# Antibody Fv design against arsenate reductase

The target is arsenate reductase (glutaredoxin) from Alphaproteobacteria: MIIIYHNNRCSKSRHCLDLLKESKSDYKIIEYLKDELSTYAIKDIINKLEGNIKDVIRVNEKEIKGLKVDLENKDAIVDMISMYKICLQRPIIYVNKKYVICRPPEKVLQFIKK

The starting Fv, with each chain numbered sequentially: VH: QVQLKESGPGLVAPSQSLSITCTVSGFSLDIRVVNWVRQPPGKGLEWLGMIGPFGLTGYNSALKSRLSISKDNSKSQVFLKMNSLHTDDTARYYCARADFFALDYWGQGTTLTVSS VL: DIQMTQSPASLSASVGETVTITCRASGNADGSLAWYQQKQGKSPQLLVYYASDNADGVPSRFSGSGSGTQYSLKINSLQPEDFGSYYCQHSLGPELTFGGGTKLEIK

In silico complex, binder last:
């Protein structure tokens, strides 16, 4: 079971979902901007993320000038996403008990069943 | 049921400080963002700032030098402090819960009048 | 920071009519826009979030639309209880700016 955190307004998110649809893997779609994305879910993403936790933020640090956020601090990242849900990077998949940012979208191919 | 209730001094002299308390119930400040918004008489809504579950704050840049938002999660209270009050700060002050990109529950508001 | 230009500032319409209120953002808001209704003497209430999704309990005669810099709230078959003020708000950040508001009066 692969879970995709999806934004249909994002071309890379749609591409990743299309690759899942073409696969033999079971998947579930979470449209996190329409469904409730709780602080607990955000914490889970950050705690189990493969890679650098600051990559979970899609907005440039320079663009968030009124909010001096330490992007090496997990609590600050959780607060930032809780305050600005649009800034969550997408798509993100949950697979093998880990979260993976699929940028580029083809990164999902490493986890699908043939 | 989700509720927010503001309480404040009502009337304050210019140059003094404002302190308003937002008391919440039906949700936890550990997991929800709370915003502050004001509305001068006969005018529109003005966003003041917000505070996240772990205490990160964001402020209206025009007012930032005079604003402070804090909270006490164990008391279910969020605090708005504003220094150096002007008569232009006369308004109804609201706290509101943020969820879904939006302010889904609002308090009834409390009126502040800044007058000598 | 993103500024919101809301129009019209005031609007008169009859019961049963359809009205449209618009908000223009000074930059791409990426769908991060909400609409609120405020009846006279009351707190604002959420109508629409994420540009087009109705909040719980909001009648289907209210509909939001738009993308990029242009957003609209449409009220079909206007009812007596719909008069009041309407506000848009973006949530992209860092400030969560409101539009100037639209006062809707029933003729």
């Amino acid at each position: 079971m692969i879970i995709i955190y999806h934004n249909n307004r994002c071309s890379k998110s749609r591409h990743c979902l299309d690759l899942l649809k073409e696969s033999k893997s079971d998947y579930k779609i979470i449209e996190y901007l329409k469904d409730e994305l709780s602080t607990y879910a955000i914490k889970d993403i950050i705690n189990k993320l493969e890679g650098n936790i600051k990559d979970v933020i899609r907005v440039n640090e320079k663009e968030i000038k009124g909010l001096k956020v330490d992007l090496e601090n997990k609590d600050a990242i959780v607060d930032m996403i809780s305050m600005y849900k649009i800034c969550l990077q997408r798509p993100i998949i949950y697979v093998n008990k880990k979260y993976v940012i699929c940028r580029p979208p083809e990164k999902v191919l490493q986890f699908i069943k043939k | 049921q989700v509720q927010l209730k503001e309480s404040g001094p009502g009337l304050v002299a210019p140059s003094q400080s404002l302190s308003i308390t937002c008391t919440v119930s039906g949700f936890s400040l550990d997991i929800r963002v709370v915003n502050w918004v004001r509305q001068p008489p006969g005018k529109g809504l003005e966003w003041l700032g917000m505070i996240g579950p772990f205490g990160l704050t964001g402020y209206n840049s025009a007012l930032k030098s005079r604003l402070s938002i804090s909270k006490d999660n164990s008391k279910s209270q969020v605090f708005l402090k504003m220094n150096s009050l002007h008569t232009d700060d006369t308004a109804r002050y609201y706290c509101a819960r943020a969820d879904f990109f939006a302010l889904d529950y609002w308090g009834q508001g409390t009126t502040l009048t800044v007058s000598s | 920071d993103i500024q919101m230009t809301q129009s019209p500032a005031s609007l008169s319409a009859s019961v049963g009519e359809t009205v449209t209120i618009t908000c223009r953002a000074s930059g791409n808001a990426d769908g991060s826009l909400a609409w609120y209704q405020q009846k006279q003497g009351k707190s604002p209430q959420l109508l629409v979030y994420y540009a087009s999704d109705n909040a719980d309990g909001v009648p289907s005669r209210f509909s939001g639309s738009g993308s990029g810099t242009q957003y609209s709230l449409k009220i079909n078959s206007l009812q007596p209880e719909d008069f009041g003020s309407y506000y848009c708000q973006h949530s992209l950040g860092p400030e969560l700016t409101f539009g100037g508001g639209t006062k809707l009066e029933i003729k």

All structures and binding outcomes here are computer predictions, not measurements.

## CDR-H2 and the base of CDR-H3

The first step is H:G55E, at a CDR-H2 glycine with a backbone hydrogen bond to target D79 (H: and L: mark the antibody chains; target residues have no prefix). The swap leaves predicted binding essentially unchanged and is not kept. The bond persists, probably because it needs no particular side chain, while H:P53 loses contact with S82.

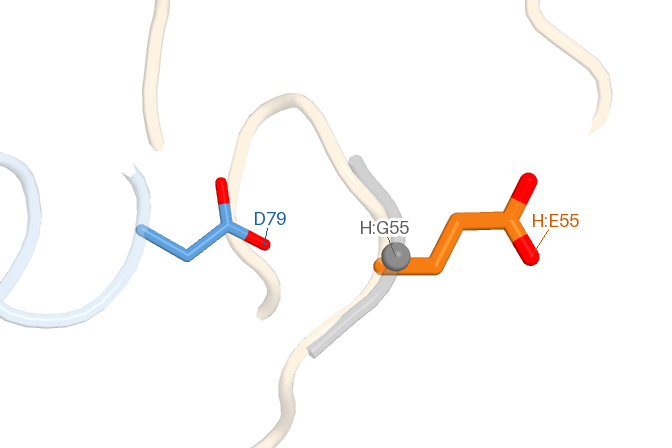
H:G55E beside D79, with the old side chain gray, the new one orange and target residues blue. In every panel, a dashed line is a polar contact in that particular model; the description keeps to bonds found in a majority of the models.

H:D104L changes a CDR-H3 residue with no stable target contact. In the model it appears to boost binding, and it becomes the current lead. The leucine makes no stable contact either, so the effect is presumably indirect. H:F100 gains a backbone hydrogen bond to E36 and H:P53 packs against D79, while H:I31 stops packing against T39 and H:F101 leaves L33 and I86.

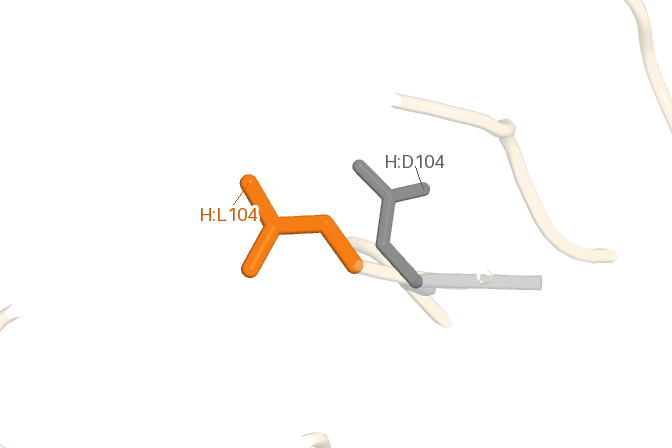
H:D104L, with no target residue close enough to draw.

## The D79 helix and the light-chain edge

The next step combines H:L56F, L:D30S and L:Y50F. H:L56 lies against V69, D79, M80 and M83, L:D30 against R9, and L:Y50 against L33 and K34. The variant's predicted binding underperforms the current lead. L:S30 forms a backbone hydrogen bond to R9 and L:F50 preserves the packing, but H:F56 retains only D79. Losing the hydrophobic patch is a plausible cause, though no swap is isolated.

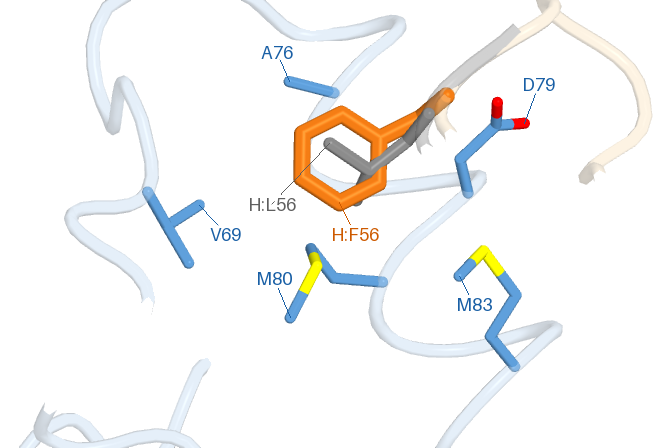
H:L56F with V69, A76, D79, M80 and M83.

H:V33Q, H:P53N and H:F54N replace a valine touching S82 and M83, a proline touching D79 and S82, and a phenylalanine resting on K43, D75, V78 and D79. The computed outcome is a large loss of binding, with no reliable placement on the target. Polar amides likely substitute poorly for this nonpolar surface.

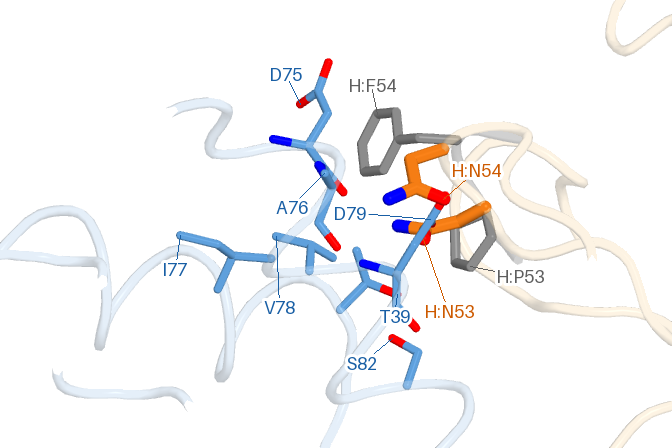
H:F54N and H:P53N laid onto the earlier design's pose, near T39, D75, V78, D79 and S82.

H:D30T, L:N28G and L:Y50L alter a residue that grazes T39, one with no stable contact, and the tyrosine on L33 and K34. Carrying them, the Fv is predicted to bind more weakly than the current lead. L:L50 keeps the packing and adds a backbone hydrogen bond to R9, while H:P53 loses D79. These small shifts do not clearly explain the result.

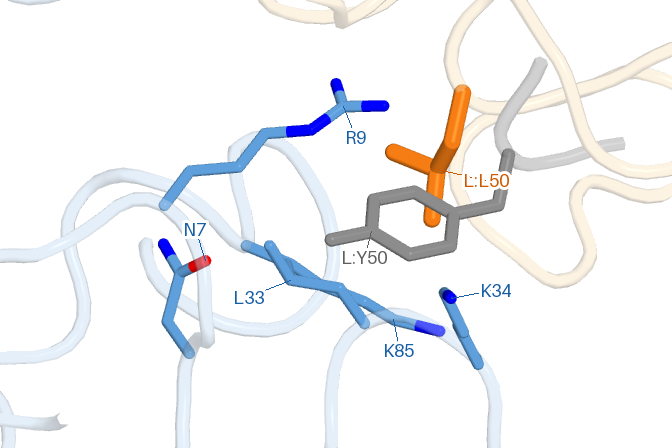
L:Y50L with N7, R9, L33, K34 and K85.

H:V33W, H:F54N and L:Y50I change the valine on S82 and M83, the ring on V78 and its neighbors, and the tyrosine on L33 and K34. With these swapped in, the Fv ends up a far weaker predicted binder, and its pose is unresolved. Crowding at H:33 and lost packing at H:54 could both contribute.

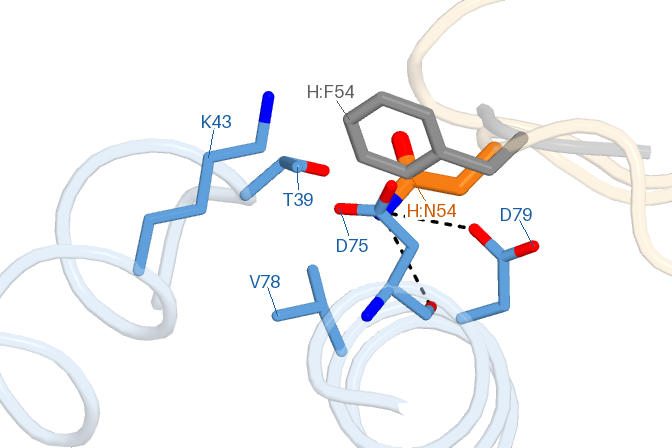
H:F54N with T39, K43, D75, V78 and D79.

H:P53T alone replaces the proline that packs against D79 and S82. It weakens predicted binding. The threonine hydrogen-bonds to D79 through backbone and side chain but no longer packs against either residue. Proline's fit and rigidity may be worth more here than added hydrogen bonds.

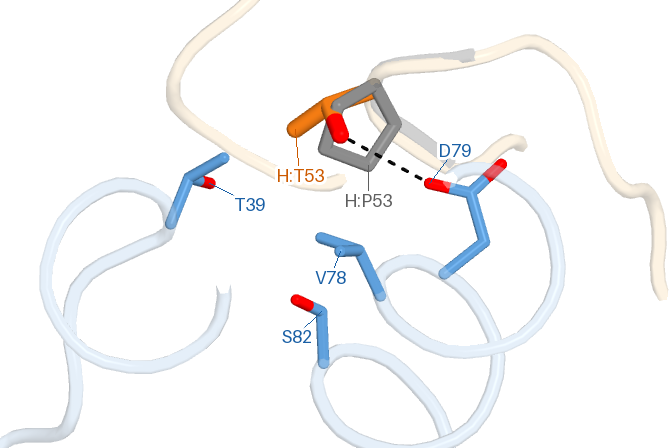
H:P53T with T39, V78, D79 and S82.

## Heavy-chain contacts around M83

H:R32K and H:G52I change an arginine salt-bridged to E36 and a glycine that just brushes D79 and M83. In the model, the pair appears to compromise binding severely, leaving no dependable pose. Lysine preserves the charge, so the likelier problem is a branched side chain where CDR-H2 runs close to the helix.

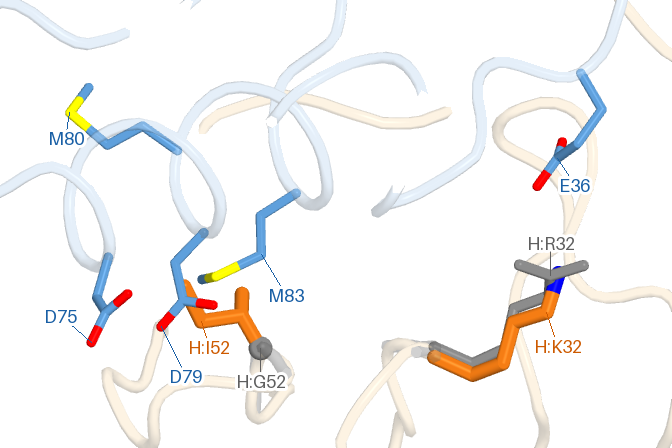
H:G52I and H:R32K laid onto the earlier design's pose, near E36, D79 and M83.

H:V33H, H:G52W and L:N28R enlarge the valine on S82 and M83, the same glycine, and a CDR-L1 residue without stable contacts. The variant's predicted binding falls far below the current lead's, and the complex is poorly defined. The new rings may not fit beside M83.

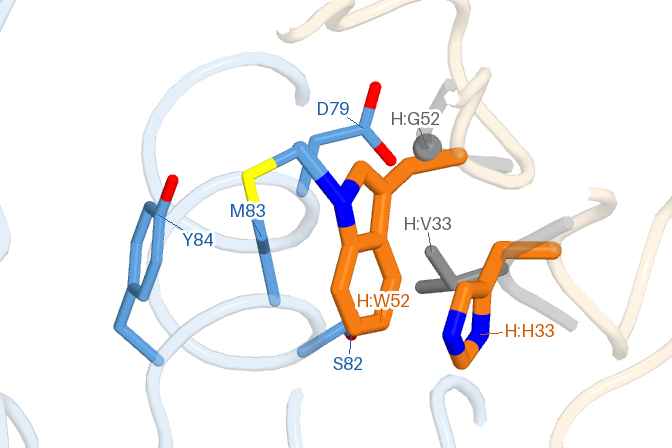
H:G52W and H:V33H with D79, S82, M83 and Y84.

H:V33H is then tested alone, at the contact with S82 and M83. The predicted outcome is a large loss of binding, again without a trustworthy pose. This swap thus suffices to disrupt the modelled interface. Histidine, like glutamine and tryptophan earlier, is larger than valine, suggesting a site sized for a small nonpolar group.

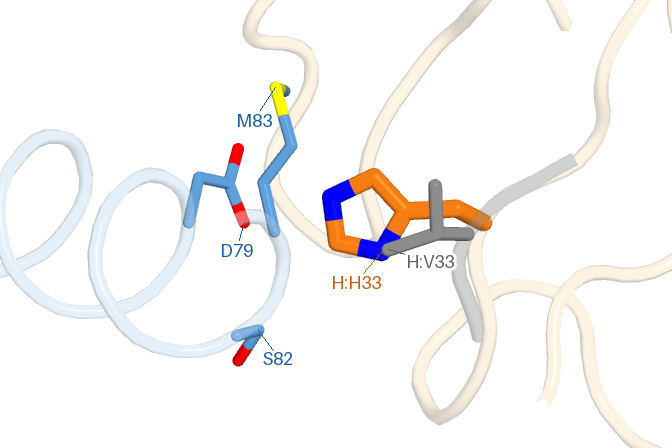
H:V33H with D79, S82 and M83.

H:M50L and H:F54N change the methionine against M83 and Y84 and the phenylalanine spanning K43, D75, V78 and D79. Carrying both, the Fv is expected to bind far more weakly, and the model cannot place it reliably. Every variant with H:F54N has fared this way, which points to the lost ring, although other swaps always accompany it.

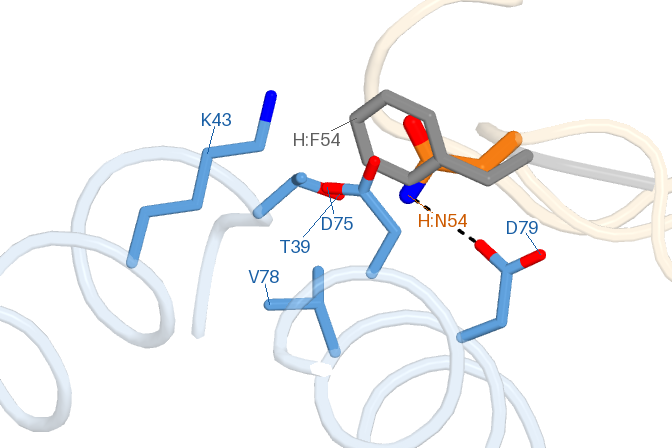
H:F54N with T39, K43, D75, V78 and D79.

H:P53L, H:F54W and L:G93D alter the proline and phenylalanine along the D79 helix and a CDR-L3 glycine lightly touching E63 and Y84. With these in place, the Fv ends up a weaker predicted binder in a different pose. H:W54 now lies against L67, V69, M80 and Y84, H:L53 against A76 and D79, and L:D93 near K43. The larger side chains may not suit the original arrangement.

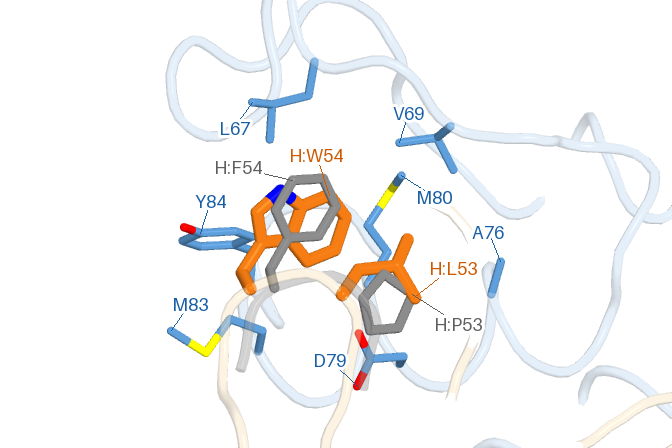
H:F54W and H:P53L, with the old binder laid onto the new pose, near L67, V69, A76, D79, M80 and Y84.

H:D30G, H:G52F and H:F100G change the aspartate grazing T39, the glycine by D79 and M83, and a CDR-H3 residue that packs and hydrogen-bonds with E36. Together they sharply weaken predicted binding, and no credible pose emerges. Bulk at H:52 is again a suspect, though the new glycines may also loosen their loops.

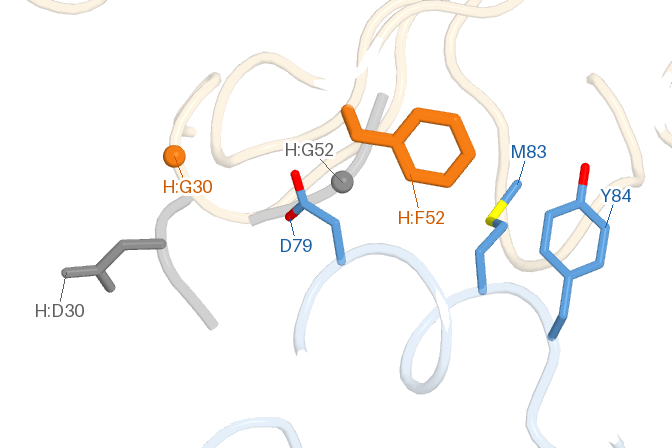
H:G52F and H:D30G with D79, M83 and Y84.

## CDR-H3 and the charged rim

H:F100N and H:F101D replace adjacent rings, the first on E36 and the second on S82 and K85. In the model, the pair appears to boost binding, and it joins H:D104L in the current lead. H:D101 forms a salt bridge with K85, hydrogen-bonds to its backbone and packs against Y84 and K85. H:N100 only skims the L33–E36 loop and K85, while framework residue L:Y49 gains packing and a hydrogen bond with K34. Polar side chains probably suit this charged surface better, though the swaps share the credit.

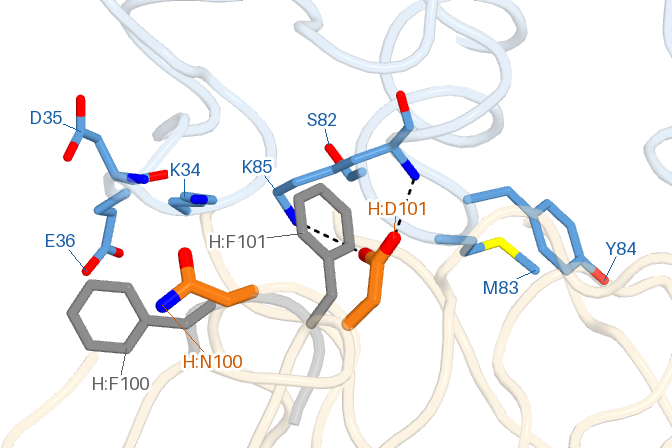
H:F101D and H:F100N with K34, E36, S82, Y84 and K85.

H:G52N, H:F54R and H:D99H change the glycine by D79 and M83, the ring on V78, and an aspartate close to the like-charged E36. The variant's predicted binding greatly underperforms the current lead, and its placement is uncertain. Any relief of repulsion at H:99 is probably outweighed by disruption of CDR-H2.

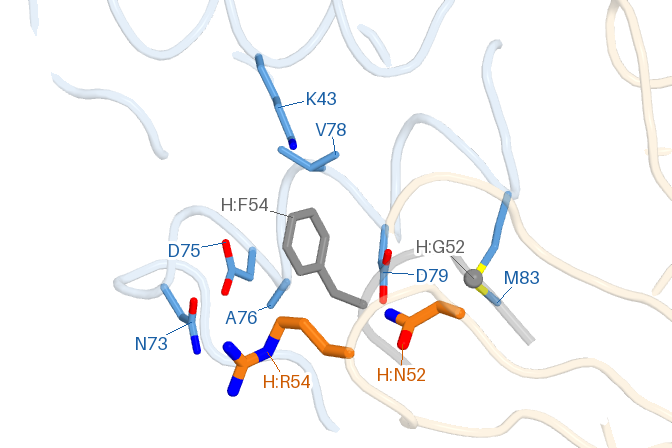
H:F54R and H:G52N laid onto the earlier design's pose, near K43, D75, V78, D79 and M83.

The next step makes H:I31D, H:R32Y and L:D30E. H:I31 packs against T39 and Y40 and has a backbone hydrogen bond to T39, H:R32 pairs with E36, and L:D30 makes only glancing contact with R9, R58 and I86. The computed outcome is a gain in binding, and all three enter the current lead. L:E30 forms a salt bridge with R58 and packs against I86, although it also nears the acidic E61. H:D31 keeps only the backbone bond, and H:Y32 gives up the salt bridge. Glutamate's longer reach is a plausible, unisolated source of the gain.

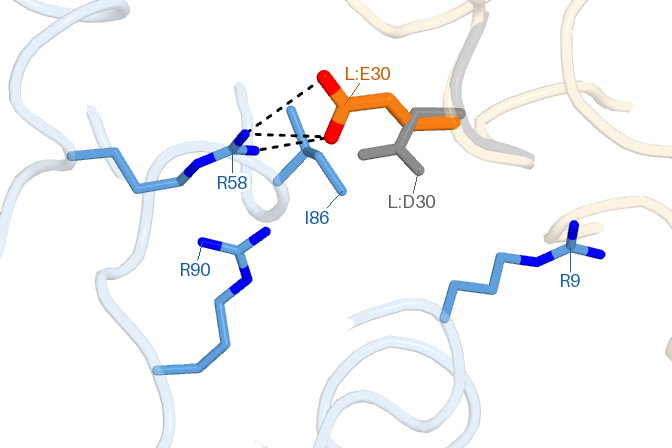
L:D30E with R9, R58, I86 and R90.

H:D101Y and L:A51G change the aspartate paired with K85 and a CDR-L2 alanine that brushes R9. Carrying them, the Fv is predicted to bind more weakly than the current lead. H:Y101 still packs against Y84 and K85 but loses the salt bridge and hydrogen bond, consistent with K85 favoring an acid over a ring. Hydrogen bonds from L:Y50 to N7 and L:G66 to R9 also disappear, so the light-chain swap may contribute.

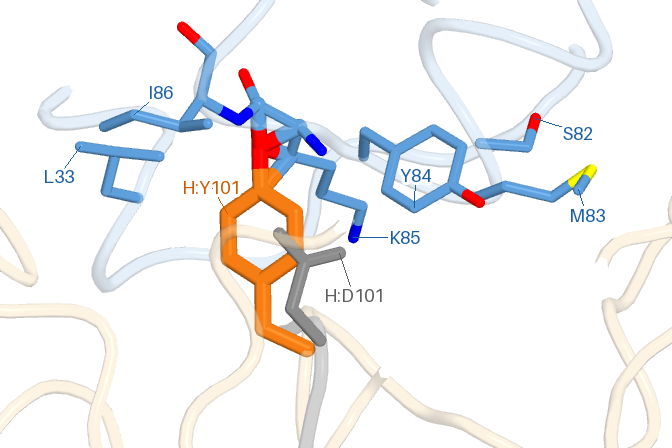
H:D101Y with L33, Y84, K85 and I86.

H:D31E, H:G52D and H:N100R alter the residue bonded to T39, the glycine by D79 and M83, and the asparagine now hydrogen-bonded to the K34 backbone. With these swapped in, the Fv ends up a far weaker predicted binder with no well-defined pose. An acid at H:52 could both crowd and repel D79, and the arginine may sit poorly near K34.

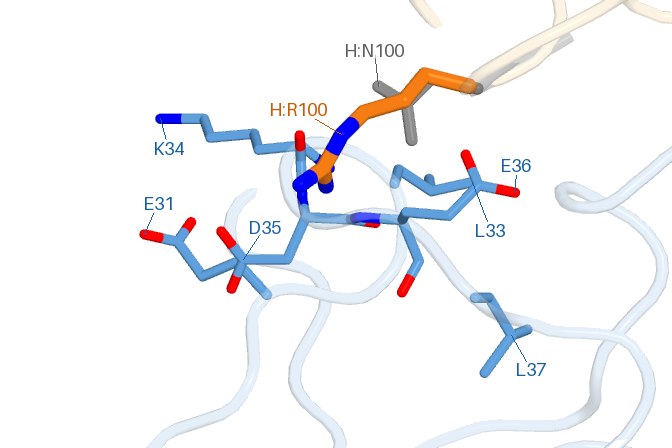
H:N100R laid onto the earlier design's pose, near L33, K34, D35 and E36.

## What the target wants from a binder

The best design carries H:I31D, H:R32Y, H:F100N, H:F101D, H:D104L and L:D30E. Its interface is modelled confidently, and its predicted binding far exceeds that of the starting Fv.

Its sequence is: VH: QVQLKESGPGLVAPSQSLSITCTVSGFSLDDYVVNWVRQPPGKGLEWLGMIGPFGLTGYNSALKSRLSISKDNSKSQVFLKMNSLHTDDTARYYCARADNDALLYWGQGTTLTVSS VL: DIQMTQSPASLSASVGETVTITCRASGNAEGSLAWYQQKQGKSPQLLVYYASDNADGVPSRFSGSGSGTQYSLKINSLQPEDFGSYYCQHSLGPELTFGGGTKLEIK

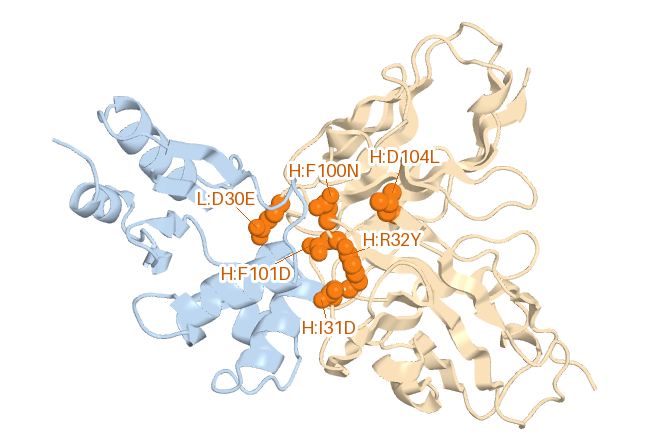
The whole final complex, with the target pale blue, the binder pale orange and side chains that differ from the start as orange spheres.

Along the helical face from D75 to Y84, the predictions favor close nonpolar packing: small H:V33 and rigid H:P53 against S82, H:M50 against M83 and Y84, aromatic H:F54 over V78, and aliphatic H:L56 against V69 and M83. Backbone hydrogen bonds from H:54–56 hold D79.

Around that core, they favor polar partners: acids at H:101 for K85 and L:30 for R58, and H:N100 and L:Y49 for the K34 backbone. L:Y50 covers L33 and K34, CDR-L3 meets Y84 and I86, and leucine is preferred to aspartate at H:104 despite making no stable contact.

The predictions argue against enlarging H:V33 or trading H:P53 for a hydrogen-bonding threonine. On the evidence of combined swaps only, they also disfavor any side chain at H:G52, a polar residue at H:54, and a ring in place of the acid facing K85.